# Side-chain replacements in a minibinder against a thioredoxin-like protein

The target, a thioredoxin-like fold domain-containing protein from Bacillota, presents a site where hydrophobic side chains lie among charged and polar ones, across helix and loops. A binder must cover the nonpolar surface without stranding polar groups away from water. All structures are computed, and each effect reflects a model's assessment of the interface rather than a measurement.

Target sequence: MSEKLVVDILTLDAVQCAACQYMLEAVTALPENVRQHIQYKEWNIKGPEGINKFLEYKARVLPTIVINGDIVFESIIPMYEELLDALAARAPDVLKTEIEKVRTTE

Starting 92-residue binder: DFNFNGNLNPTQFWIATIKVIFAMKNGEIKSEEEAERLFDEIIEKAIGVSEKLLDDLAKAVRDLRRRGKISKRIKRIAMRAIRKMRRKVRSQ

Folding the sequences together gives this model.
């Protein structure tokens, strides 16, 4: 269980960026068996650290989801299945298994 | 890139401002004149920017200076742009 998928969520605060709140909620609404294999962090670009991350990833818009260093979603909040697909495409085997369980219990 | 086709919403204004600041820091913008021309375009195209957002942006610029991430010169130019935007906001 040492291998977690890294998900960075680049934001501005909800007052200035309502979509940023919704994108964060999309990640936090993932089933717990999926979330436990994800290390996610919100990077608000009002602070120096968030600004550095935004520039480091060469992001262009907000909100932005970065998975293992790759920009995957920008500006548009993904549908649940789209988020699962993106995670599965980059996931270690244990997370792929948990995602498959989510899809088969519907 | 500093392509400003169309209006900038408040989030786009914030991002554009940060990008000009760091383009100055990284040497991609070589003159104060060029930086001010870009800021003037950003300000012209900005729609819906509030005084609260400008207060927050000014704080972010000061924090960058306090942490040594930008020079005094870059802070001065950025703060001038923020003051220009505040005047536009107050005139509308």
């Amino acid at each position: 269980m040492s291998e977690k998928l890294v998900v960075d969520i680049l934001t501005l605060d909800a007052v200035q960026c309502a979509a940023c709140q919704y994108m964060l909620e999309a990640v936090t609404a993932l089933p717990e068996n999926v979330r436990q294999h994800i290390q996610y962090k919100e990077w608000n670009i009002k602070g120096p650290e968030g600004i550095n991350k935004f520039l480091e990833y060469k992001a262009r818009v907000l909100p932005t989801i970065v998975i293992n260093g790759d920009i995957v979603f920008e500006s548009i909040i993904p549908m649940y299945e789209e988020l699962l697909d993106a995670l599965a495409a980059r996931a270690p085997d244990v997370l792929k298994t948990e995602i498959e369980k989510v899809r088969t219990t519907e | 890139d500093f392509n400003f086709n169309g209006n900038l919403n408040p989030t786009q204004f914030w991002i554009a401002t940060i990008k000009v600041i760091f383009a100055m820091k990284n040497g991609e913008i070589k003159s104060e004149e060029e930086a001010e021309r870009l800021f003037d375009e950003i300000i012209e195209k900005a729609i819906g920017v509030s005084e609260k957002l400008l207060d927050d942006l000014a704080k972010a610029v000061r924090d960058l200076r306090r942490r040594g991430k930008i020079s005094k010169r870059i802070k001065r130019i950025a703060m001038r742009a923020i003051r220009k935007m505040r005047r536009k906001v107050r005139s509308q």

Replacements are in the binder, and target residues are labelled as such. Each mutant is made from, and compared with, the best design so far.

## Helix 1 and its neighbours

The first mutant is I15Y+K19I. In helix 1, I15 packs against target F54, V61 and L62, while K19 grazes target F54, A59 and R60. Predicted affinity is far lower. No reliable binding mode emerges; tyrosine may be too bulky here, though the loss of lysine could also contribute.

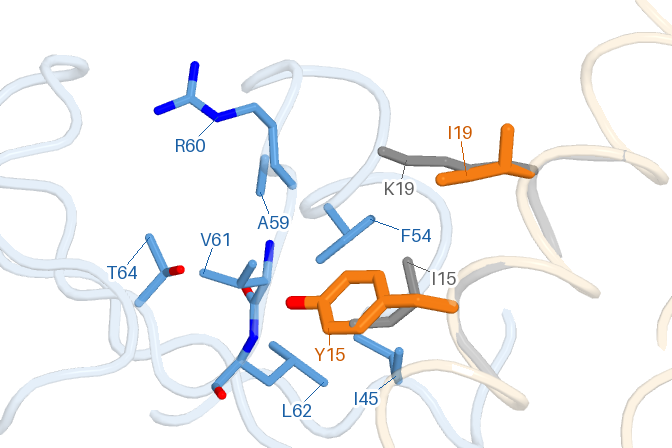
I15Y+K19I overlaid on the earlier design's pose near target F54, R60, V61 and L62, with old side chains gray, new ones orange and target residues blue. Here and below, any dashes link polar atoms that lie close in one sampled model; some don't hold up in repeat predictions, and the text doesn't count them.

I15M+F22V alters the same isoleucine together with F22, which rests on target I51 and L55. This mutant comes out far behind in the prediction, and the model cannot place it with confidence. Flexible methionine and small valine may cover the hydrophobic surface poorly, but their effects cannot be separated.

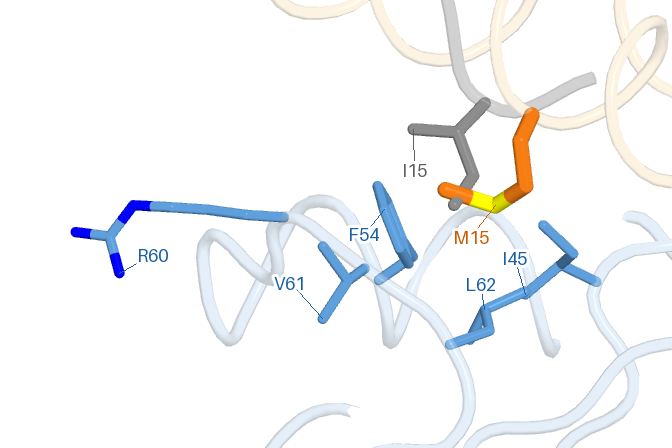
I15M beside target F54, V61 and L62.

K19E+D56T pairs a charge reversal with a change in helix 3, where D56 forms a salt bridge to target K46 and lies near the like-charged target D13. The predicted effect is strongly negative. The pose is again uncertain. Threonine cannot form that salt bridge, which is one possible cause.

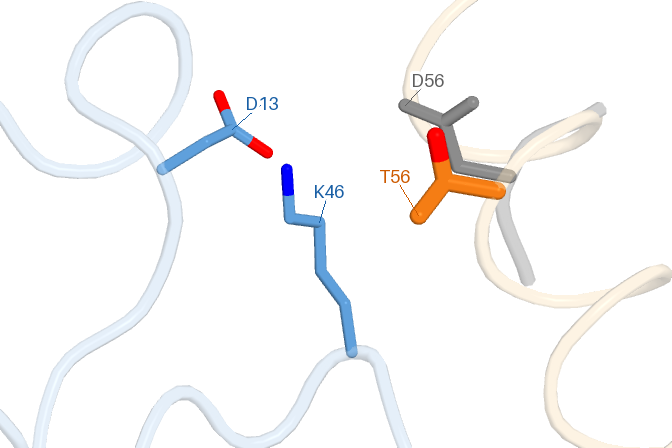
D56T with target D13 and K46.

I15V+S50L shortens I15 on its hydrophobic patch and replaces S50, a loop residue that brushes target Q16. Predicted affinity falls sharply. V15 keeps target F54 and L62 but no longer reaches target V61, and L50 finds no stable contact. The missing methyl group plausibly leaves a gap.

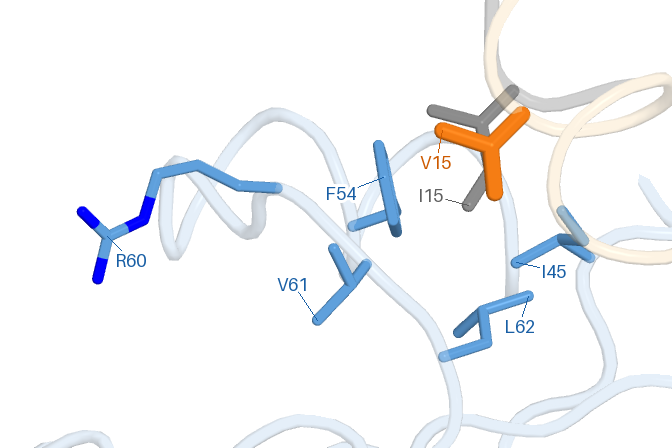
I15V near target F54, V61 and L62.

## Along the target helix

K69Q replaces a loop lysine that has no consistent contact with the target. It comes out ahead in the prediction and is carried forward. Q69 hydrogen-bonds to target N52, probably because an amide, able both to donate and to accept, pairs well with another amide.

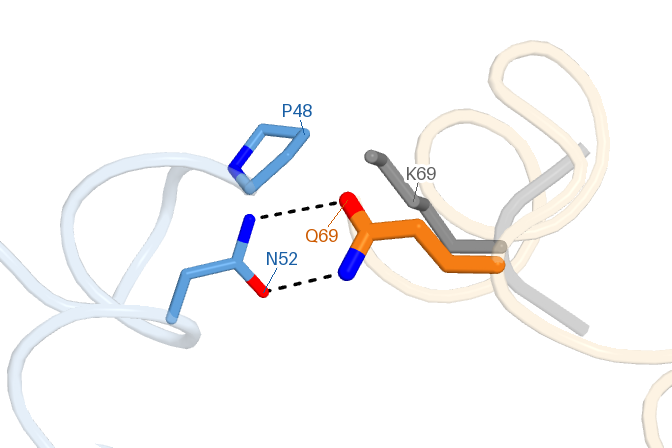
K69Q with target P48 and N52.

D63K reverses the charge of a helix 3 residue lying against target P48. Predicted affinity is about the same, and D63 stays. Lysine makes the same contact, suggesting that it does not depend on charge.

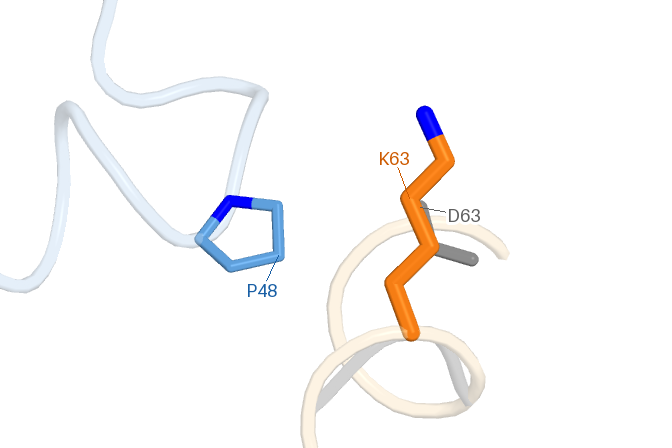
D63K next to target P48.

F22L+R67L puts leucine in place of both F22, on target I51 and L55, and R67 of helix 3, on target P48. The predicted effect is negative. Both leucines keep those partners, so the contacts offer no clear explanation; reduced aromatic surface or the lost charge could be responsible.

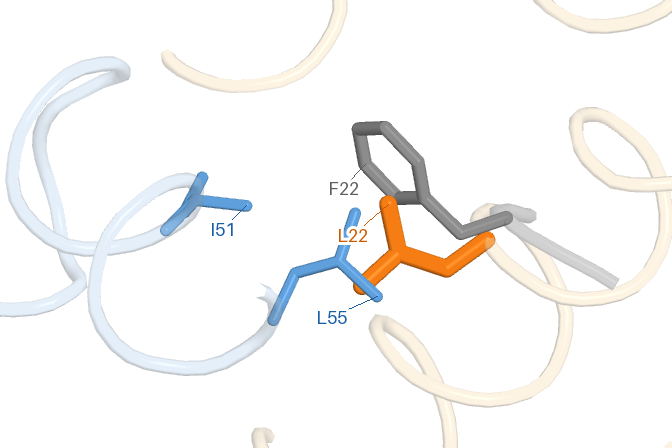
F22L against target I51 and L55.

A60I enlarges a helix 3 alanine that only skims target K46 and I51. The mutant comes out behind in the prediction. I60 packs against target G47, P48 and I51, but D63 loses target P48 and L64 loses target I51. The branched side chain seems to gain its contacts at its neighbours' expense.

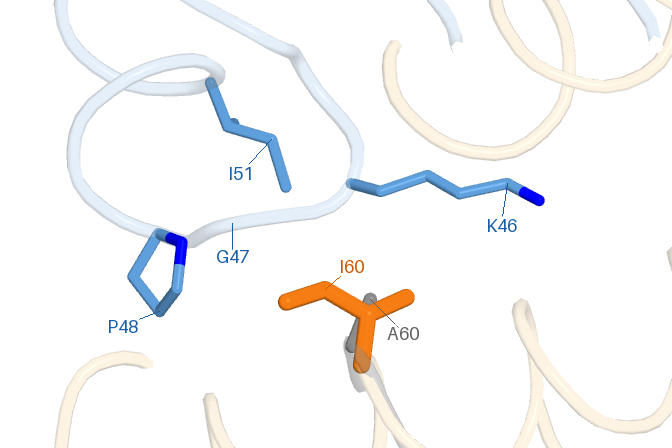
A60I among target K46, G47, P48 and I51.

I15V+A60M combines the shorter side chain on the target F54 patch with a longer one where A60 approaches target I51. Predicted affinity is much lower. V15 again misses target V61, and while M60 reaches target I51, D63 leaves target P48. K19 now packs on target R60 and hydrogen-bonds to its backbone, which apparently does not compensate.

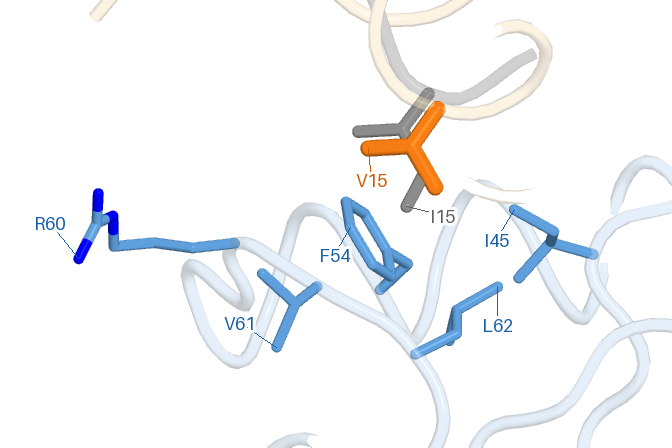
I15V with target F54, R60, V61 and L62.

A60G removes the methyl group that lightly touches target K46 and I51. Here the predicted effect is negative. Glycine retains only a faint contact with target K46 and may also destabilize the helix. Alanine thus seems to supply helix support and just enough bulk.

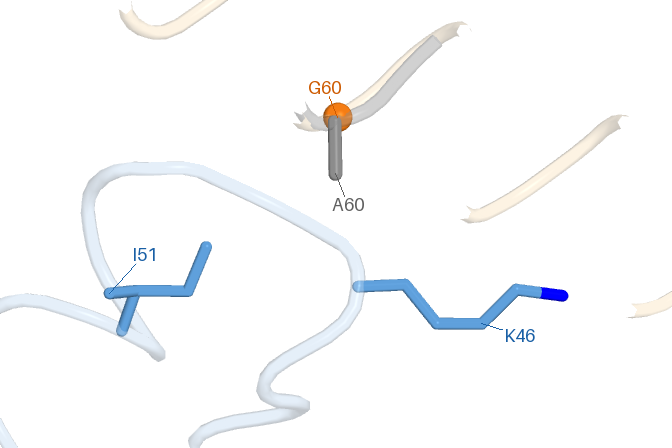
A60G near target K46 and I51.

## The target loops and the adjoining helix

T11V+W14Y changes the early part of helix 1. T11 touches target L12 and L62 and hydrogen-bonds to the backbone of target Q16. W14 lies on target L12, I45 and K46, with a hydrogen bond to the target I45 backbone. Predicted affinity is higher, and both replacements are kept.

V11 gives up threonine's hydrogen bond and packs against target C17 and L62. Y14 leaves target K46 but preserves the other packing and the backbone bond. A nonpolar side chain at 11 and a smaller aromatic donor at 14 may fit these loops better, though neither can be credited alone.

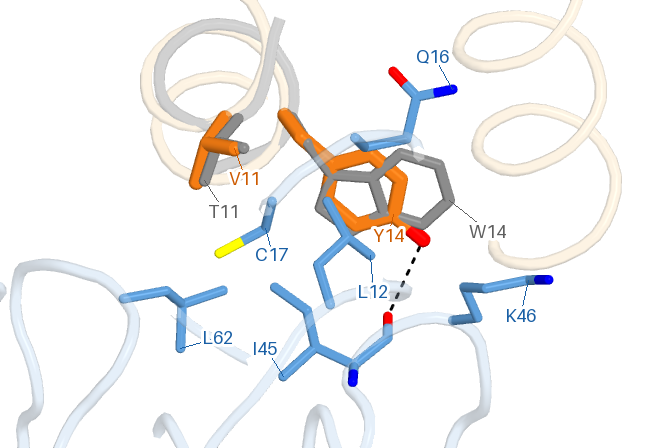
T11V+W14Y amid target L12, Q16, C17, I45, K46 and L62.

L64F introduces a ring where helix 3 meets target P48 and I51. In the prediction it comes out behind. F64 also reaches target N52, and K19 gains a hydrogen bond to the target A59 backbone, but F22 loses target I51. The ring may disturb how the two helices share that isoleucine.

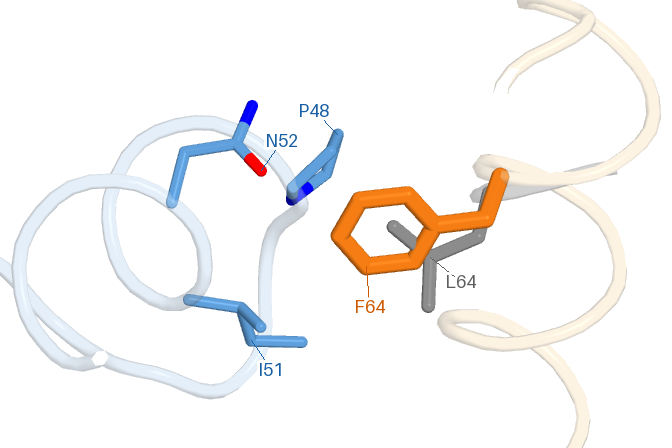
L64F beside target P48, I51 and N52.

V11E+Q69K places a charge where V11 packs on target C17 and L62, and restores lysine where Q69 bonds to target N52. Predicted affinity drops steeply. E11 still touches target L62 and hydrogen-bonds to its backbone, but loses target C17, while K69 has no lasting partner. Undoing K69Q probably costs something, and partly burying a carboxylate may add to it.

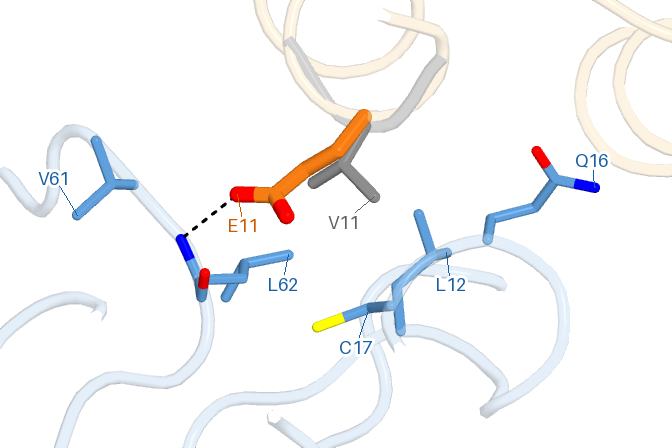
V11E near target C17, V61 and L62.

D63L+L64Y replaces adjacent residues that both contact target P48, with L64 also on target I51. The predicted effect is large and negative. L63 stays on the proline, but Y64 leaves it and, still touching target I51, hydrogen-bonds to the target I45 backbone. Y14 loses its own bond to that backbone, which suggests competition between the tyrosines. A salt bridge that R67 has by now formed with target E49 also disappears, despite new contacts elsewhere from D56 and Q69.

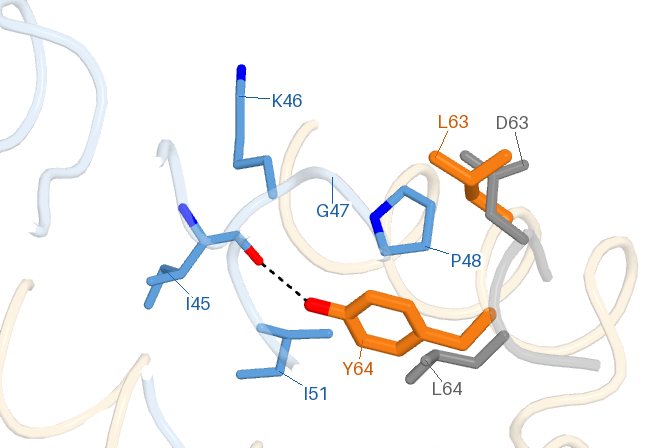
D63L+L64Y with target I45, P48 and I51.

## The rim at target P48 and E49

D63E lengthens the acidic side chain on target P48. The prediction shows essentially no change, so aspartate remains. E63 keeps the proline contact, and K19 gains a bond to the target A59 backbone without evident benefit. As with lysine, the position appears tolerant.

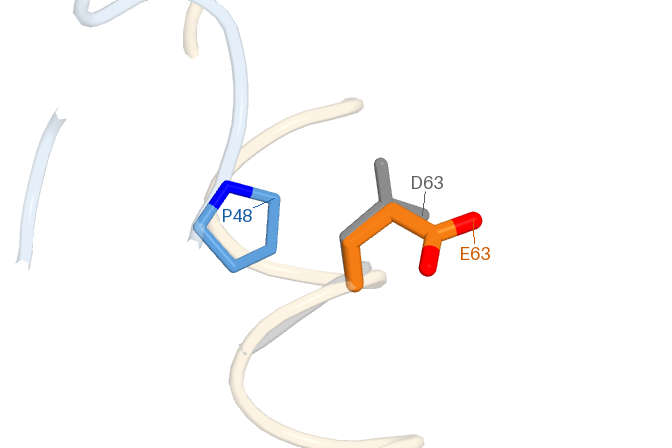
D63E against target P48.

R67Q neutralizes the arginine that packs on target P48 and pairs with target E49. The predicted effect is neutral, and arginine is retained. Q67 keeps the packing and hydrogen-bonds to target E49, while K19 again bonds to the target A59 backbone. A neutral donor seems able to stand in for the salt bridge.

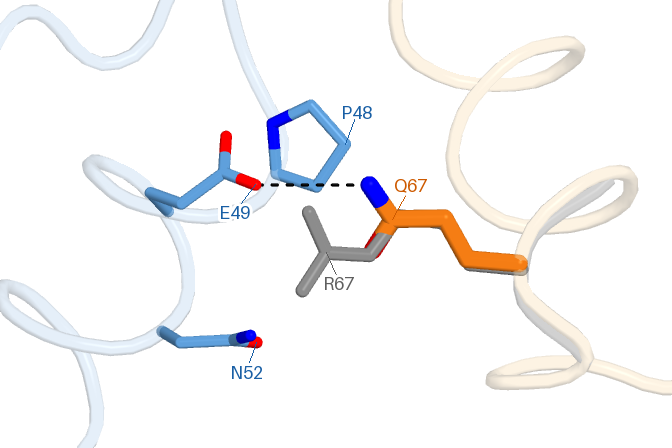
R67Q with target P48, E49 and N52.

## What the target wants from a binder

The best design overall carries T11V+W14Y+K69Q. Its interface is modelled with confidence, and its predicted affinity is far higher than that of the starting design.

Final sequence: DFNFNGNLNPVQFYIATIKVIFAMKNGEIKSEEEAERLFDEIIEKAIGVSEKLLDDLAKAVRDLRRRGQISKRIKRIAMRAIRKMRRKVRSQ

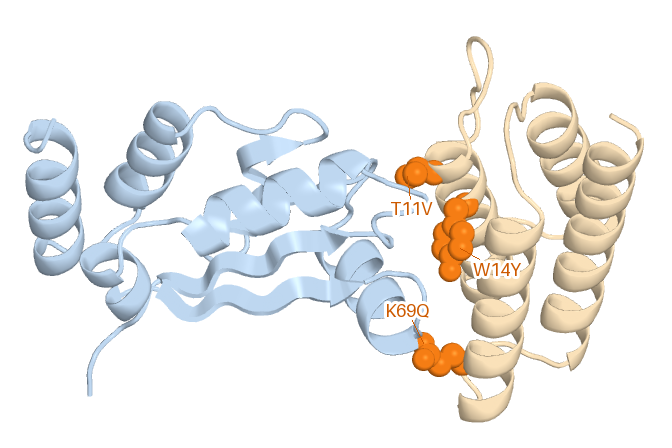
The final complex, with the target pale blue, the binder pale orange and side chains that differ from the start as orange spheres.

On helix 1, the predictions favor closely fitted, largely nonpolar side chains: V11 on target C17 and L62, Y14 donating a hydrogen bond to the target I45 backbone, I15 spanning target F54, V61 and L62, and I18 and F22 on target I51. Every mutant that alters I15 has much lower predicted affinity, although each carries a second replacement.

On helix 3, they favor alanine at 60 and leucine at 64, with D56 left beside target K46. At the edge, glutamine at 69 suits target N52, position 67 accepts arginine or glutamine opposite target E49, and position 63 tolerates either charge.

They disfavor extra bulk at 60 or 64, glycine at 60 and, less certainly, a charge at 11. A new contact is of doubtful value when it displaces one that a neighbour already makes.